# Shaping a nanobody against a HigA2-like protein

An isoleucine sits on a helix among lysines and an arginine, a greasy spot in charged surroundings. It marks our site on a HigA2-like helix-turn-helix domain-containing protein from Cyanophyceae. Nothing here is measured: structures and effects on binding are all computed.

Here is the target: MTFEESSGNVFTDLGLSNADELFRRGKIGLQVLRILKQRNLKQHEISELLDIRQQALSHLMKEEFQRFSEGKLLIFLKRLNTEIT

And our starting nanobody: EVQLVESGGGVVQPGGSLRLSCAASGFTISDYDMYWYRQAAGIERELIATIARRGETIYVDSVKGRFTISRDNSENTMYLQMNSLRAEDTGLYYCARDPDEASPDYYWGQGTLVTVSS

Predicted complex (target, then binder):
Amino acid sequence: MTFEESSGNVFTDLGLSNADELFRRGKIGLQVLRILKQRNLKQHEISELLDIRQQALSHLMKEEFQRFSEGKLLIFLKRLNTEIT
Amino acid sequence: EVQLVESGGGVVQPGGSLRLSCAASGFTISDYDMYWYRQAAGIERELIATIARRGETIYVDSVKGRFTISRDNSENTMYLQMNSLRAEDTGLYYCARDPDEASPDYYWGQGTLVTVSS
Repeated sequence: MTFEESSGNVFTDLGLSNADELFRRGKIGLQVLRILKQRNLKQHEISELLDIRQQALSHLMKEEFQRFSEGKLLIFLKRLNTEIT
Repeated sequence: EVQLVESGGGVVQPGGSLRLSCAASGFTISDYDMYWYRQAAGIERELIATIARRGETIYVDSVKGRFTISRDNSENTMYLQMNSLRAEDTGLYYCARDPDEASPDYYWGQGTLVTVSS
């Protein structure tokens, strides 16, 4: 599922108490995955770059972003954005 | 037992500075990604700063250039240096550690109150 900025936060519509954080995690997680798919790295290279075990990488690749804090996902994104330089 | 204790909050004038401390016990602070969150009245906690295990720092745009996260491994303590404080920085500030793989929840401190008011 591709996240697009549209009319609102679906989690707020469902009345979830942490809706804004869940929305942000989804957005960040999808960007992380988009970059990972473009980079064509092997699993062990991704695990080393992101400093996570391969089991956690499997969760990430399955879009299980609820297993990762917003802060953790931002670290991933920063590392992927700075690896080129 | 993992514990995080924040201190250093207080009342300051706009443009002022504070340094917050997060004293950790029950774990080695440099082995984990660590975070500062803040919570204004009526709003969800928001992430404001991160220091990764490997030392990278990340800030949200609203605090970038004004706040600095750091840690002192000999004191097992994380810090948030807050400069050029604004009224919108008022809130309860929490430090946090990532959960263990077996635990679904962050470890949180109890928070320290920062009030920016003239």

We number each chain sequentially, without an antibody scheme. Every step mutates the working design, our best binder so far.

## 1. E56D/E101M

Binder E56, in CDR2, forms a salt bridge with target R79, while E101 in CDR3 has no regular partner. Taken alone, this variant is predicted to bind about as tightly as the working design, so we keep the original. The shorter aspartate still reaches R79, and M101 only grazes target R53.

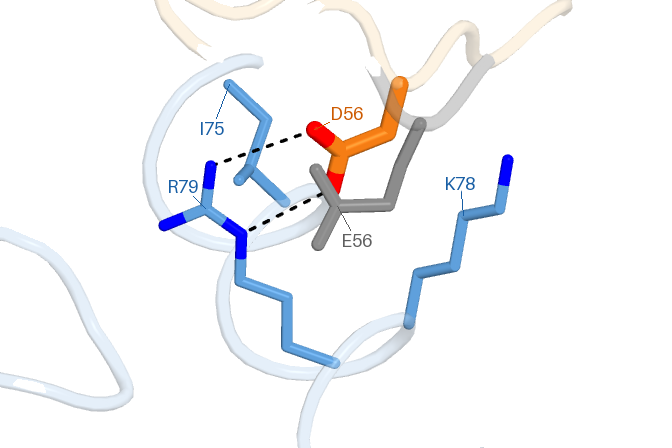
E56D, with the old side chain gray, the new one orange, and target I75, K78 and R79 blue. Throughout, dashed lines are the polar contacts of just the one model drawn; the text counts only contacts that most of the models share.

## 2. R54W/T57Y

In CDR2, R54 pairs with target D51 and hydrogen-bonds to the backbone of target E48; T57's backbone bonds to target K78. With R54W/T57Y, the binder's predicted hold loosens. No reliable pose emerges, though losing arginine beside an acidic patch is a plausible cause.

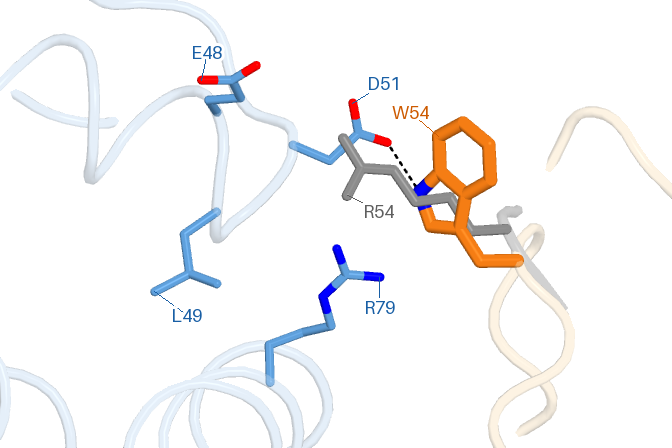
R54W beside target E48, D51 and R79.

## 3. A52F/R54E

Now we reverse the charge facing target D51 and enlarge CDR2's A52, which rests against target I75, our isoleucine. The short version: much worse predicted binding. The binder's placement is uncertain, but glutamate could repel D51 and phenylalanine could crowd I75.

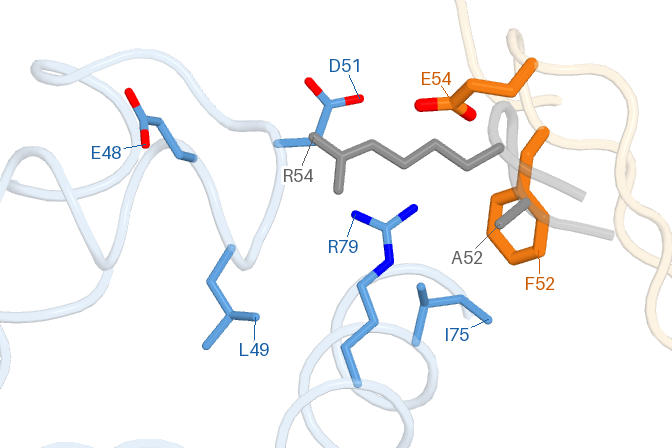
R54E and A52F with target E48, D51, I75 and R79.

## 4. T50D/R54K

T50 in CDR2 also leans on target I75, and lysine keeps the positive charge facing target D51. This variant's computed binding is far weaker than the working design's, with no dependable pose predicted. Aspartate may resist burial, or lysine may miss arginine's hydrogen bonds; we cannot separate the two.

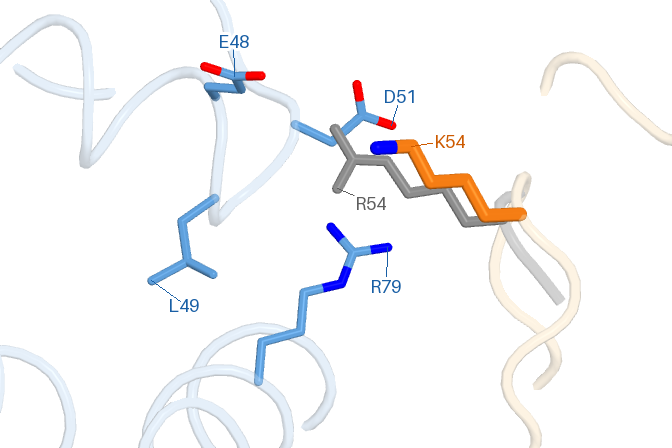
R54K, laid onto the earlier pose, near target E48, D51 and R79.

## 5. D33F/I58V

D33 in CDR1 makes a salt bridge to target K72 and touches I75. I58 in CDR2 lies against target L74, I75 and K78. Taken alone, this variant is predicted to bind more tightly, and we carry both mutations forward.

F33 gives up the salt bridge and packs against K72 and I75, while V58 keeps the same partners. Binder Y35 gains packing on target S69, and T50 on target G71, though Y106 loses its hydrogen bond to S69. Better nonpolar coverage of the helix may explain the gain, but neither mutation is tested separately.

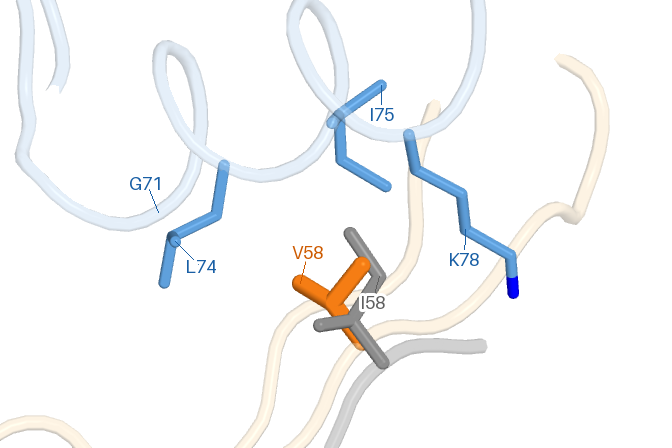
I58V against target G71, L74, I75 and K78.

## 6. F33N/V58W

We revisit both positions: F33 on target K72 and I75, and V58 on target L74, I75 and K78. With F33N/V58W, the modelled grip slackens. The pose shifts, N33 touches only I75, and W58 loses I75. Tryptophan may be too bulky here, and asparagine offers less nonpolar surface.

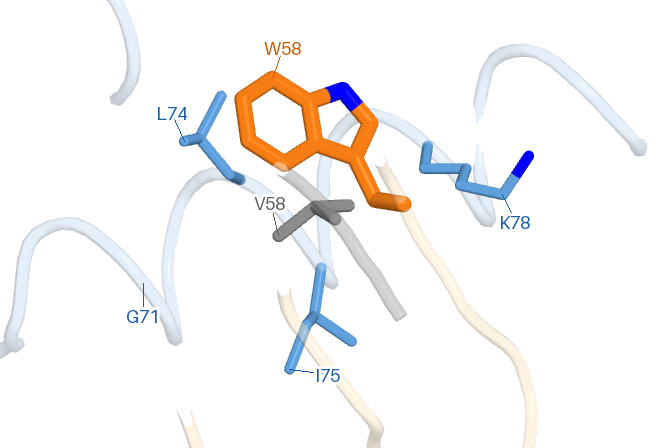
V58W with target G71, L74, I75 and K78.

## 7. D98N/Y106R

Over in CDR3, D98 forms a salt bridge with target K72, and Y106 rests on target S69. In short, binding is expected to be much worse. Without a trustworthy pose we can only infer why: removing an acid and adding a base should both be unwelcome near K72.

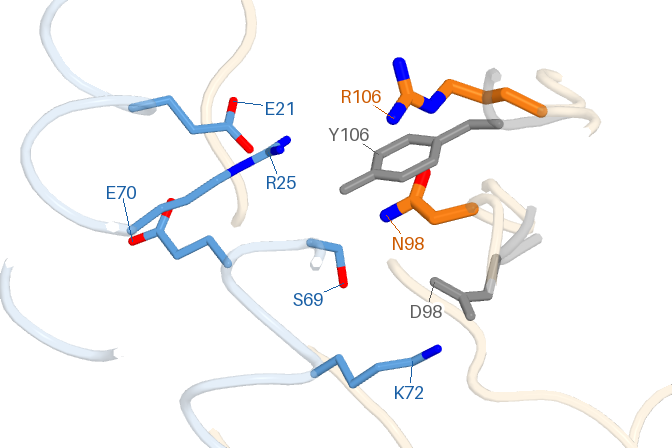
Y106R and D98N, laid onto the earlier pose, with target R25, S69 and K72.

## 8. T57L/Y106W

T57 holds target K78 through its backbone, and Y106 lies against target S69. Here the computed binding is weaker than the working design's. Both contacts survive, and binder E101 even gains a hydrogen bond to the backbone of target A56, so the contacts leave this loss unexplained.

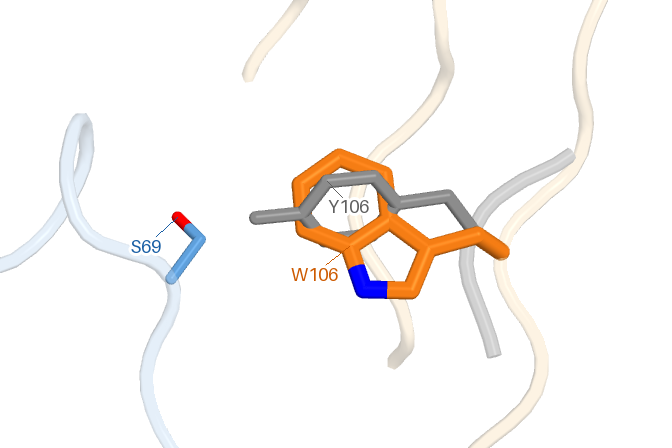
Y106W beside target S69, with the old binder laid onto the new pose.

## 9. E56Y/D98Y

These two acids pair with target R79 and K72, respectively. Taken alone, the double tyrosine variant is expected to bind far less tightly. It settles into no clear pose. Tyrosine cannot replace either salt bridge, and its bulk may add to the cost.

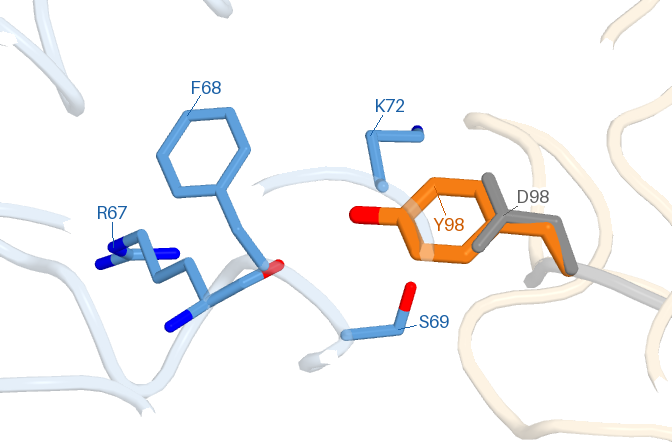
D98Y, laid onto the earlier pose, near target R67, S69 and K72.

## 10. A52Q/R54M

Back in CDR2, A52 touches target I75, while R54 meets target D51 and the E48 backbone. With A52Q/R54M, the predicted hold loosens sharply, and the geometry is unresolved. Methionine is long but lacks arginine's charge and hydrogen-bond donors, and glutamine may not fit where alanine does.

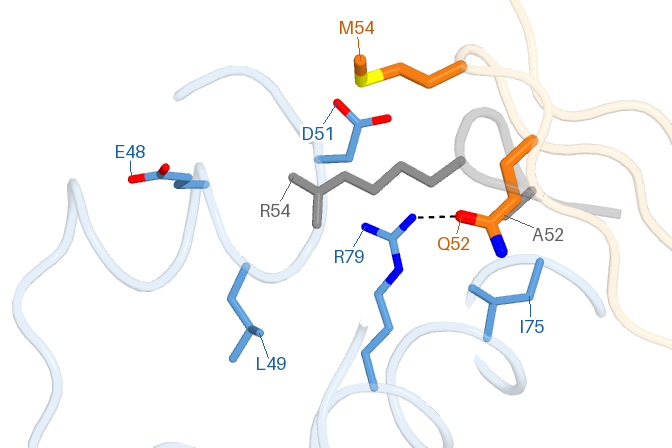
R54M and A52Q with target E48, D51, I75 and R79.

## 11. T50L/E56F

T50 sits against target G71 and I75, and E56 pairs with target R79. The short version for T50L/E56F: far worse modelled binding. We have no firm pose to inspect, but phenylalanine removes the charge pair, and leucine may overfill a close approach to the helix.

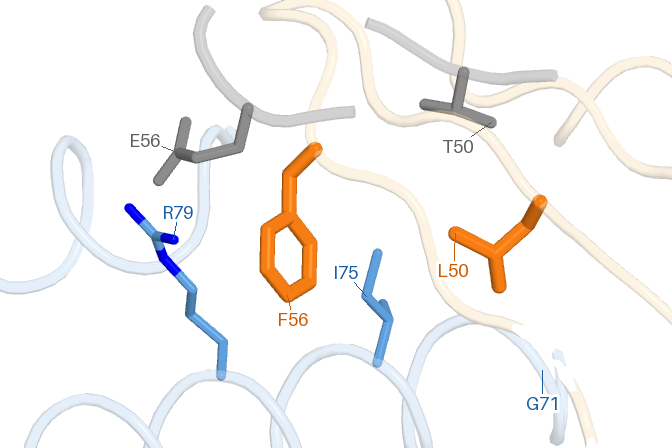
E56F and T50L with target G71, I75 and R79.

## 12. E56D/D100G

We shorten the acid facing target R79 and remove the side chain of CDR3's D100, which has no lasting contact. This variant's predicted binding is stronger, and it becomes the working design.

D56 keeps the salt bridge and G100 finds no steady partner, so the contacts offer no explanation. E56D was part of a neutral pair in step 1, which hints at glycine letting the loop relax, but the background and the partner mutation both differ.

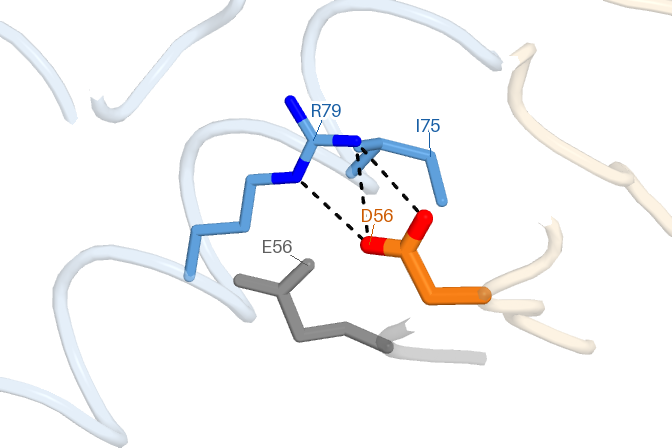
E56D beside target I75 and R79.

## 13. A52R/D98E

A52 lies on target I75; D98 now bonds to target S69 as well as K72. Taken alone, this variant is predicted to bind much less tightly, and its position cannot be pinned down. Arginine probably needs more room than it has, and glutamate, despite keeping the charge, may overreach.

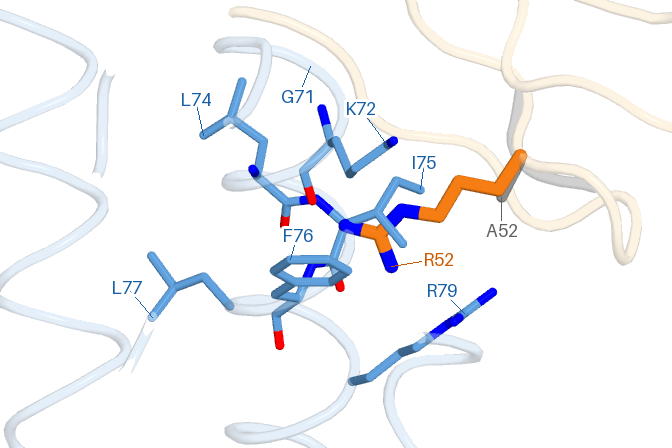
A52R, laid onto the earlier pose, near target K72, I75 and R79.

## 14. V58I/E101I

V58 contacts target L74, I75 and K78, while E101 brushes target R53, A56, R67 and K72. With V58I/E101I, the hold is expected to loosen. I58 has the same partners as valine, and I101 skims only R67. Losing an acid near basic residues may matter, as may the extra bulk at 58.

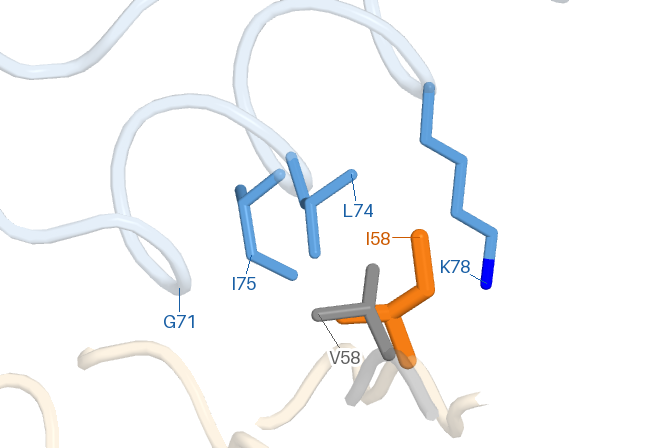
V58I against target G71, L74, I75 and K78.

## 15. Y35R/E101D

Y35 in CDR1 hydrogen-bonds to target S69 and covers S69 and G71; E101 makes only those glancing contacts. In brief, predicted binding is far worse. No convincing pose appears. I suspect the cost of putting arginine near target K72, although E101D could contribute.

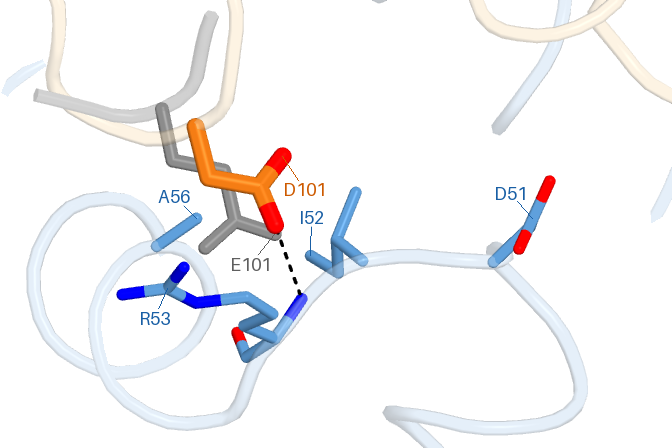
E101D near target D51, R53 and A56.

## 16. T50G/R53G

T50 packs against target G71 and I75. The binder's R53, in CDR2, grips target D51 by a salt bridge and a hydrogen bond to its backbone. For this variant, computed binding is far weaker than the working design's. Neither glycine keeps a stable contact, and binder Y106 loses a hydrogen bond to target R25. Lost packing, lost charge pairing and a floppier loop could all contribute.

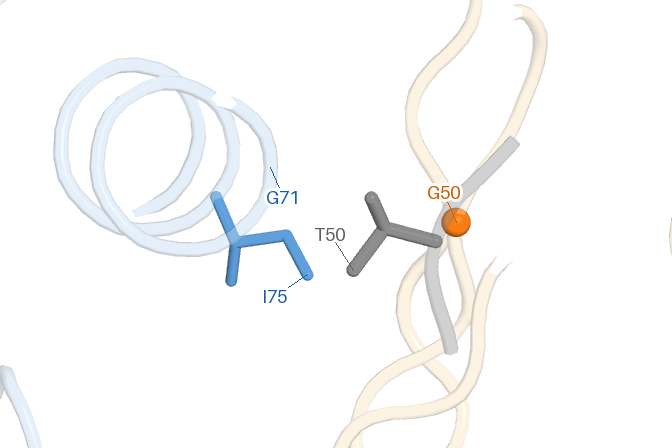
T50G beside target G71 and I75.

## What this target wants

The best design comes from step 12 and carries D33F/E56D/I58V/D100G: EVQLVESGGGVVQPGGSLRLSCAASGFTISDYFMYWYRQAAGIERELIATIARRGDTVYVDSVKGRFTISRDNSENTMYLQMNSLRAEDTGLYYCARDPGEASPDYYWGQGTLVTVSS

It is predicted to bind far better than the start, with moderate confidence in its interface.

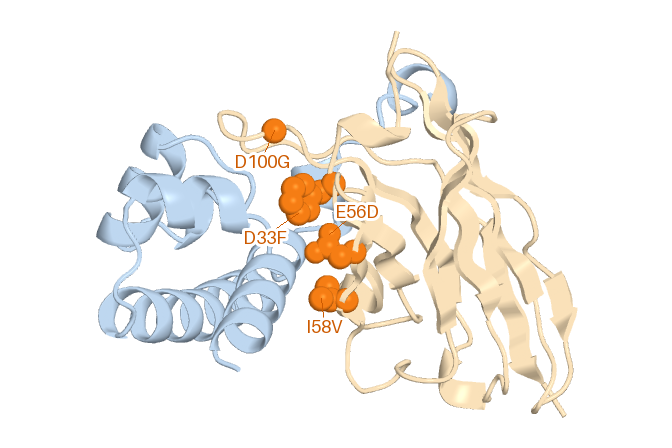
The final complex, target pale blue and binder pale orange, with side chains that differ from the start as orange spheres.

Our mutations come in pairs, so preferences at single positions remain inferences. The predictions favor a largely nonpolar cover over target I75: aromatic F33, compact T50 and A52, and modestly sized V58. Beside it, binder Y35 lies across target S69 and G71.

Around that cover, they favor complementary charges: arginines at binder positions 53 and 54 by target D51, an acid at 56 for target R79, and aspartate at 98 for target K72. The favored design also has glycine at 100 and retains T57, E101 and Y106.

They argue against bulk at 50, 52 or 58, charge at 35 or 50, and replacing R54 or D98, where even variants that keep the charge fare poorly.